Biochemist: A tyrosine flanked by isoleucines stands out on the strands of this site on YqfC, a sporulation protein from Clostridium. Its partner is an 88-residue minibinder.

The target is: MVKKSSVKEKVTEKLSLPKDIVLNMPNIKILGDKEVLIENHGGIIEYTADVVKLKSSLGEILIKGEGFQIKDISEDDIYILGKIDSLGFIK

The starting binder is: MIRKEIELDGREFIVFLSDEIAEKYYDEALKLYEELVEENPDVEKDENEKPTFLIHLSSDGEYYYITAIIRDKDGEVYQKTIKRKVEQ

Computed backbone of the complex, before any changes:
Amino acid sequence: MVKKSSVKEKVTEKLSLPKDIVLNMPNIKILGDKEVLIENHGGIIEYTADVVKLKSSLGEILIKGEGFQIKDISEDDIYILGKIDSLGFIK
Amino acid sequence: MIRKEIELDGREFIVFLSDEIAEKYYDEALKLYEELVEENPDVEKDENEKPTFLIHLSSDGEYYYITAIIRDKDGEVYQKTIKRKVEQ
């Protein structure tokens, strides 16, 4: 019983819900106003030169700007170059 | 996203799809790639990297967005995006 809390935060109960919740959090890294890396997103809803919209566990992530290009992409991650005018969550 | 590695016209591509229906747009993506290459004639040396397609359904469900992406040996990104109205 005592091990549940510390184990859930480490690795012991990989199937437990708290670990799945932590792993579902989007991780957003922004470099200046020119680059954004979004890890652990829930899918791409919109991608144009001016707008990127992603699903996430925290709601939709909306990025507005100009000249967006995909530097890198995987199943759950996207790395975008371009001028970033705004970034926010829509719930 | 669904990630697949596919072959079209003897050339390999990495594709990211919003759903399985997006596969209907592979021929359109190939044409977009060909346009991208023609517009950037100095780029095509990519034994090191496979070109990429992103094909995803718009939030209102009315369009698929199709993006072709290539990189040169220096890591420079070239891309082109079109949209197509959903129909049967």
């Amino acid at each position: 019983m005592v091990k549940k809390s510390s184990v859930k935060e480490k690795v012991t109960e990989k199937l437990s819900l708290p670990k799945d919740i932590v792993l579902n959090m989007p991780n957003i890294k922004i470099l200046g106003d020119k680059e954004v890396l979004i890890e652990n997103h829930g899918g791409i809803i919109e991608y144009t030169a001016d707008v990127v919209k992603l699903k996430s566990s925290l709601g939709e992530i909306l990025i507005k700007g100009e000249g967006f290009q995909i530097k890198d992409i995987s199943e759950d991650d996207i790395y975008i170059l371009g001028k970033i005018d705004s970034l926010g969550f829509i719930k | 996203m669904i990630r697949k590695e596919i072959e079209l016209d003897g050339r390999e591509f990495i594709v990211f799809l919003s759903d399985e229906i997006a596969e209907k747009y592979y021929d359109e993506a190939l044409k977009l790639y060909e346009e991208l290459v023609e517009e950037n004639p100095d780029v095509e040396k990519d034994e090191n990297e496979k070109p990429t397609f992103l094909i995803h359904l718009s939030s209102d469900g009315e369009y698929y967005y199709i993006t072709a992406i290539i990189r040169d040996k220096d890591g420079e990104v070239y891309q082109k995006t079109i949209k197509r109205k959903v129909e049967q």

Structural biologist: That tyrosine is the target's Y47. However believable they sound, all the structures and binding effects here are computed, not measured. Each round edits the binder and is compared with the baseline, the best design so far.

Biochemist: Round 1 is H56R, Y65E and R71F. H56 rests against target I44, E46 and Y47, Y65 grazes E46, Y47 and T48, and R71 hydrogen-bonds to the target's K71 backbone.

Structural biologist: Predicted affinity decreases, and no reliable pose emerges. Phenylalanine cannot make arginine's side-chain hydrogen bond, but any of the edits could be responsible.

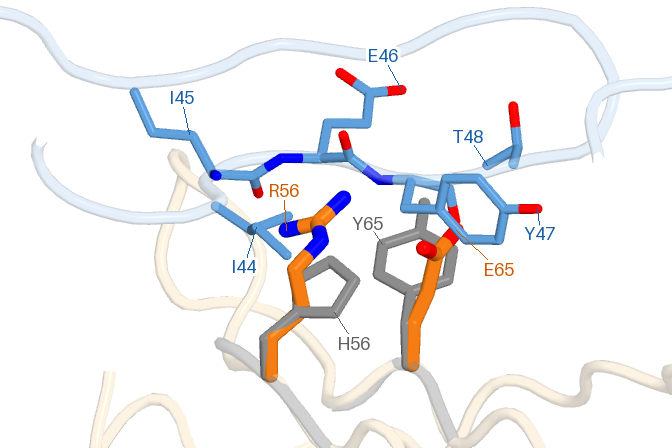
H56R and Y65E are overlaid near target I44, E46 and Y47, with old side chains gray, new ones orange and target residues blue. In every panel, a dashed line is a polar contact in that particular model; only those that persist from model to model count as bonds in the text.

Biochemist: Round 2 tries L54F, S59A and Q79L. L54 contacts target I44, Y47 and I73, and S59 contacts I45. Q79 lies against target Y47 and Q69, hydrogen-bonding to Y47 and the backbones of F68 and I70.

Structural biologist: Again predicted affinity decreases, with the binder's placement uncertain. Leucine lacks glutamine's hydrogen-bonding amide, which may matter, though the larger ring at 54 could too.

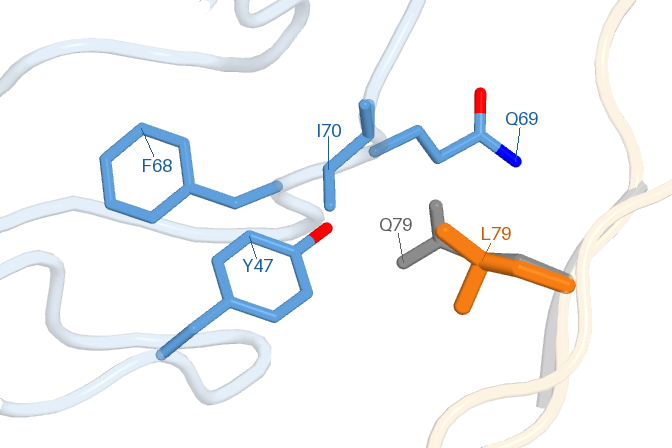
Q79L is overlaid beside target Y47, F68, Q69 and I70.

Biochemist: Round 3 pairs Q79I, at that same glutamine, with G75E, whose glycine brushes target K71.

Structural biologist: It decreases predicted affinity and gives no trustworthy pose. The missing amide is again a suspect, although G75E clouds the inference.

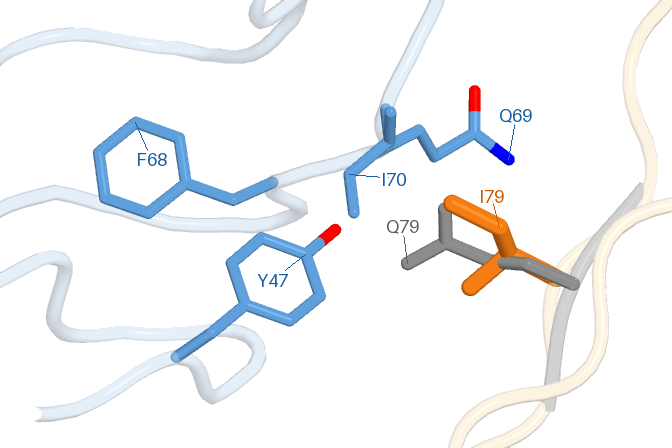
Q79I is overlaid beside target Y47, F68, Q69 and I70.

Biochemist: Round 4 brings I2L, T52D and H56L. I2 has no stable contact, T52 skims target I73, and H56 sits against I44, E46 and Y47.

Structural biologist: Predicted affinity increases, making this the baseline. L56 lies against target I44 and Y47, while L2 and D52 make no lasting contact. Binder S58 picks up I44 and Y65 picks up E46, but L54 leaves I44, S59 leaves I45, and D60 nears the like-charged E46. Leucine plausibly suits this hydrophobic patch, though its effect isn't isolated.

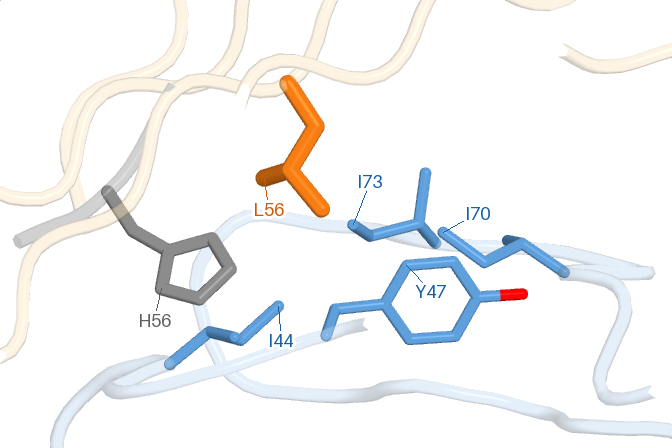
H56L is overlaid near target I44, Y47, I70 and I73.

Biochemist: Round 5 is E49R and T81S. E49 has no regular partner, and T81 only just reaches target Y47 and T48.

Structural biologist: Predicted affinity increases, and both edits stay. Neither new residue holds a contact, and binder L54 lets go of target I73, so the contacts don't explain the gain.

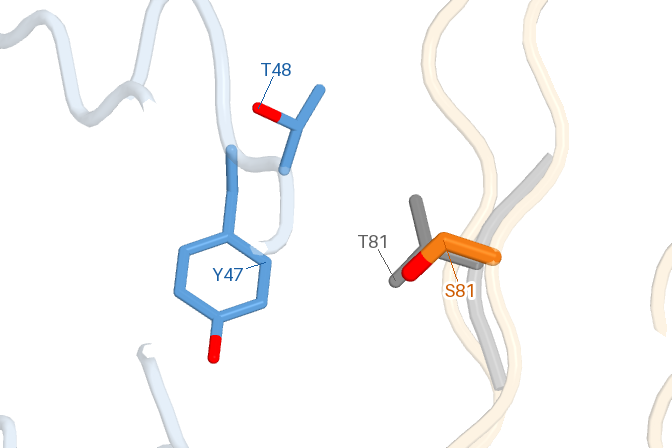
T81S appears beside target Y47 and T48.

Biochemist: Round 6 combines F16Y, L56F and G75S. F16 leans on target I73 and S74, L56 has no steady partner in this baseline, and G75 grazes K71.

Structural biologist: Predicted affinity decreases sharply, with no dependable pose. Every edit adds bulk, so crowding is one possibility.

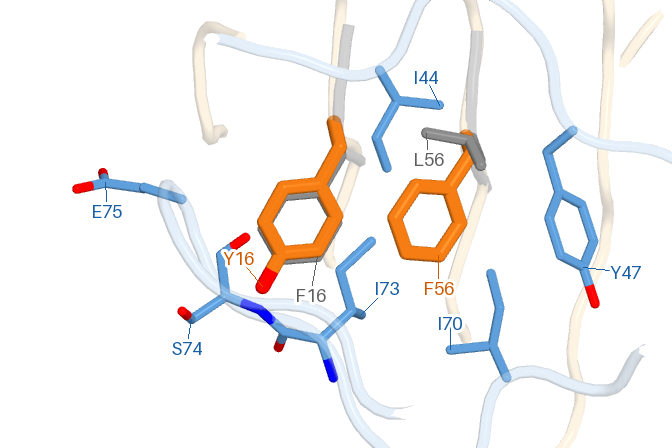
F16Y and L56F are overlaid near target I44, Y47, I73 and S74.

Biochemist: Round 7 has S59E, R71H and V77P. The old contacts are all faint: S59 with target I45, R71 with K71 and D72, and V77 with Q69, I70 and K71.

Structural biologist: A large increase in predicted affinity makes this the baseline. P77 nestles against target Q69, I70, K71 and L81, with a backbone hydrogen bond to Q69. H71 bonds to the target's K71 backbone, and E59 presses on I45 despite the negative E60 nearby. Elsewhere, binder M1 makes a backbone-to-backbone bond with E75, R49 forms a salt bridge with D72, and L54 regains I44. Proline's rigid ring may help seat the binder, but the credit is shared.

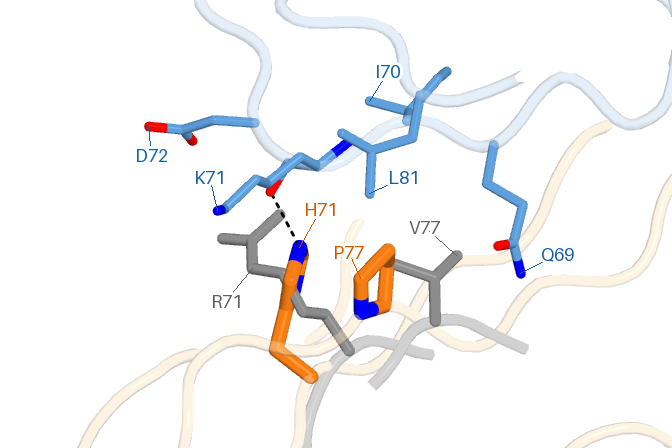
V77P and R71H appear with target Q69, I70, K71, D72 and L81.

Biochemist: Round 8 is Y65S alone. The tyrosine rests on target E46 and T48.

Structural biologist: Predicted affinity increases, so S65 joins the baseline. It makes no stable contact. Perhaps the ring hinders the fit, since removing it helps despite the lost packing.

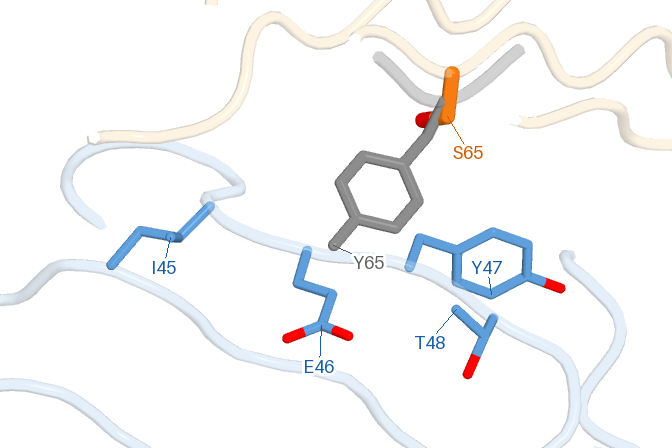
Y65S appears beside target I45, E46, Y47 and T48.

Biochemist: Round 9 tries M1D, L54M and E76R. M1 covers target G43, I44 and E75, sharing a backbone bond with E75. L54 touches I44 and Y47, and E76 is unengaged.

Structural biologist: Predicted affinity decreases steeply. D1 keeps target G43 and bonds to I44's backbone but loses E75. M54 trades I44 for I70, and R76 stays free. Binder F16 swaps S74 for I44 and P51 reaches I73, while R3 loses E75. Aspartate may be a poor neighbor for that glutamate, though L54M could also contribute.

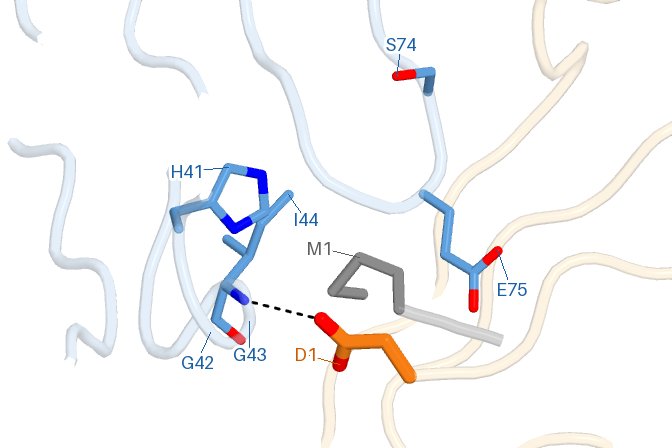
M1D appears with target G43, I44, S74 and E75.

Biochemist: Round 10 is L32V, in the helix, and K73I, in a loop. Neither old residue holds a target contact.

Structural biologist: Predicted affinity is about the same, so the baseline stands. The new residues are equally detached. Binder D52 gains target I73 and T67 loses Y47, apparently to little net effect.

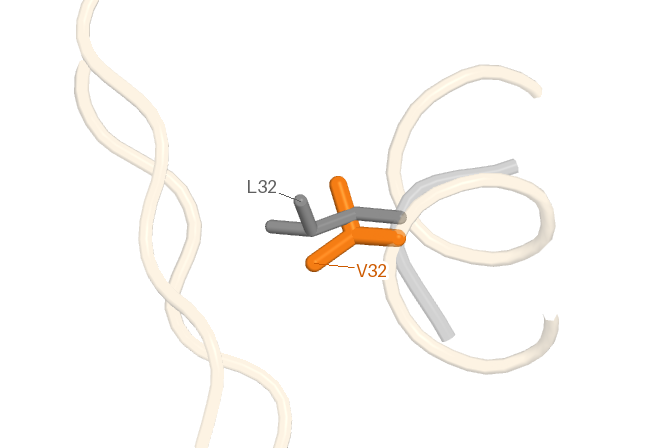
L32V is shown with no target residue close enough to draw.

Biochemist: Round 11 makes E7I, R11K and E12V, all at strand positions without stable target contacts.

Structural biologist: There is a large decrease in predicted affinity. None of the replacements engages the target. Binder R49 loses its salt bridge to D72, while P51 gains I73 and G75 makes a backbone bond to K71. The effect may be indirect, and the contacts don't show how it arises.

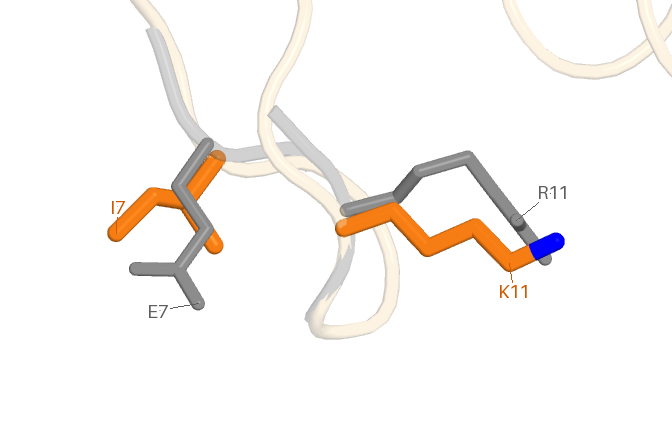
E7I and R11K are shown with no target residue close enough to draw.

Biochemist: Round 12 couples R3Q with L54M. R3 lies along target E75, and L54 against I44 and Y47.

Structural biologist: Predicted affinity decreases greatly. Q3 bonds to target E75's backbone, and M54 adds I70 to leucine's partners. Binder K4 and E5 engage target E9 and K10, but M1 loses G43 and E75, including the backbone bond. The new contacts seem not to compensate for displacing the binder's first residue.

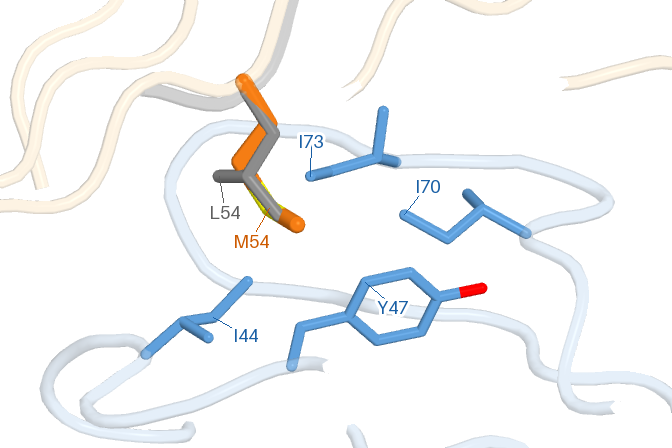
L54M is overlaid near target I44, Y47, I70 and I73.

Biochemist: Round 13 is just Q79Y. The glutamine still contacts target Y47 and Q69 and bonds to Y47 and the F68 and I70 backbones.

Structural biologist: That one edit decreases predicted affinity sharply. Y79 keeps the F68 bond and Q69 contact but loses Y47 and I70. Binder P77 also loses its bond to Q69, and M1 leaves E75. Glutamine's compact amide, both donor and acceptor, probably fits in a way that tyrosine, leucine and isoleucine cannot.

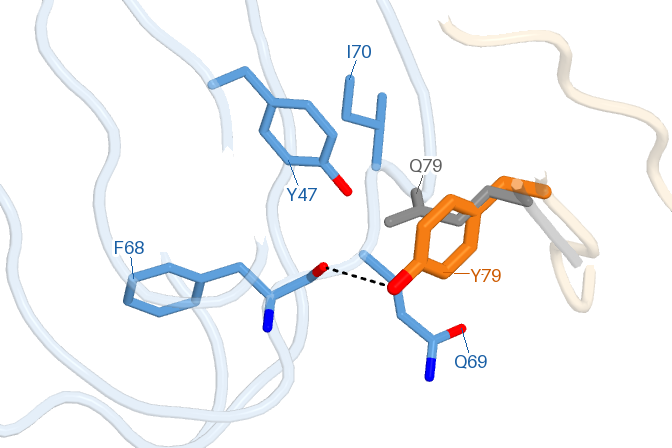
Q79Y appears with target Y47, F68, Q69 and I70.

Biochemist: Round 14 offers L30V and L57I. Neither leucine has a regular target partner.

Structural biologist: Predicted affinity is essentially unchanged, as is the baseline. Both replacements stay out of contact, and such mild swaps presumably preserve the fold.

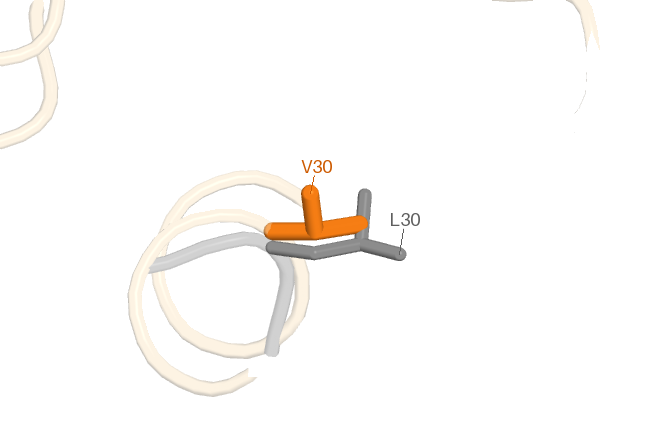
L30V is shown with no target residue close enough to draw.

Biochemist: Round 15 joins R49M, L56G and Q79Y. R49 bonds to the target's K71 backbone and pairs with D72, L56 touches I44 and E46, and Q79 has its network around Y47.

Structural biologist: Predicted affinity decreases heavily, and the pose is unresolved. Q79Y is costly alone, so we can't tell what losing the charge at 49 or the side chain at 56 adds.

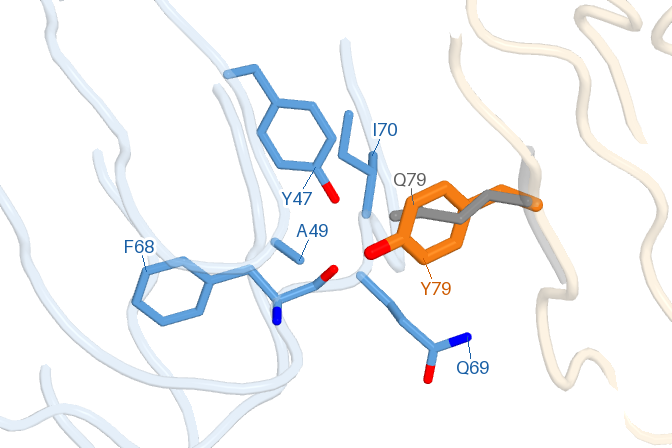
Q79Y is overlaid beside target Y47, F68, Q69 and I70.

Biochemist: Round 16 is L2I and K31R, both at positions with no lasting target contact.

Structural biologist: Predicted affinity holds about level, and the baseline remains. Neither replacement finds a partner, and each keeps similar chemistry, which likely explains it.

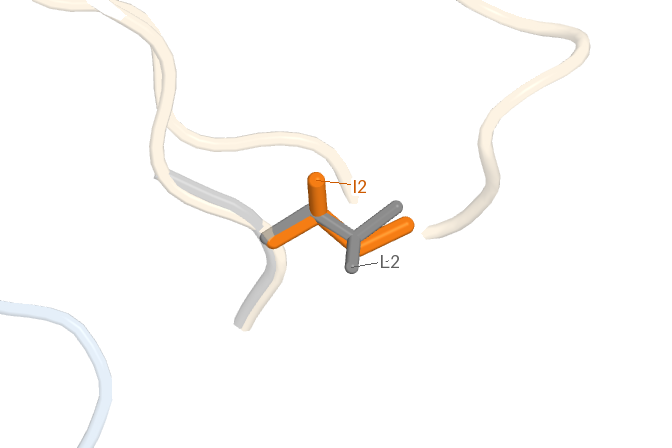
L2I is shown with no target residue close enough to draw.

Biochemist: Round 17 tries R3I, E59R and E76D. R3 contacts target E75, E59 sits on I45 near the like-charged E60, and E76 is free.

Structural biologist: Predicted affinity decreases by a wide margin. R59 forms a salt bridge with target E60 but leaves I45, I3 still touches E75, and D76 grazes K71. Binder M1 loses its packing and backbone bond with E75. As in round 12, replacing R3 accompanies that loss, so arginine may help hold this end in place.

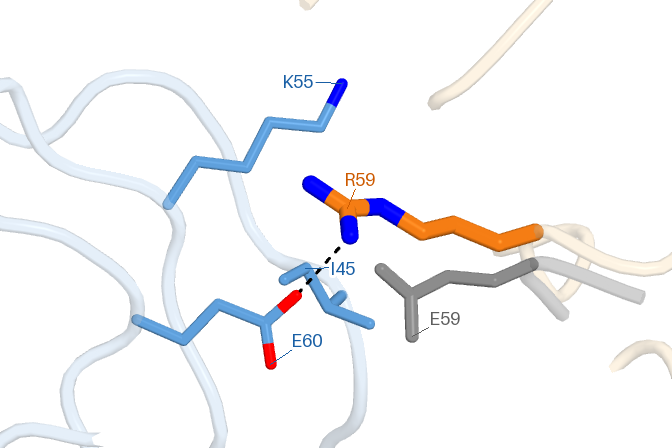
E59R is overlaid near target I45, K55 and E60.

Biochemist: Which design is best overall, and what does this target want?

Structural biologist: The round 8 design, carrying I2L, E49R, T52D, H56L, S59E, Y65S, R71H, V77P and T81S. Its predicted affinity is far above the start's, and its interface is confidently modelled.

Its sequence is: MLRKEIELDGREFIVFLSDEIAEKYYDEALKLYEELVEENPDVEKDENRKPDFLILLSEDGEYYSITAIIHDKDGEPYQKSIKRKVEQ

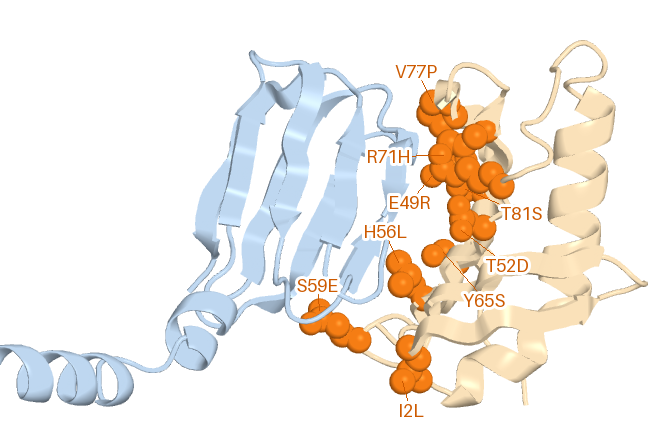
The final complex shows the target in pale blue, the binder in pale orange and side chains that differ from the start as orange spheres.

Structural biologist: The predictions favor glutamine at binder position 79, bonding to target Y47 and the neighboring backbone, and a small residue such as serine at 65. With edits mostly grouped, the rest is less certain. Hydrophobic binder residues L54, L56, F16 and I69 cover target I44, Y47, I73 and I70 between them, with P77 against the Q69 to K71 stretch. Binder H71 supplies a hydrogen bond to the K71 backbone, R49 a positive charge for D72, and M1 and R3 hold target E75.

The predictions argue against hydrophobic or aromatic replacements at 79, methionine at 54, and edits that pull M1 off E75. They also caution against assuming that a new salt bridge will help, or that residues outside the interface are always safe to change.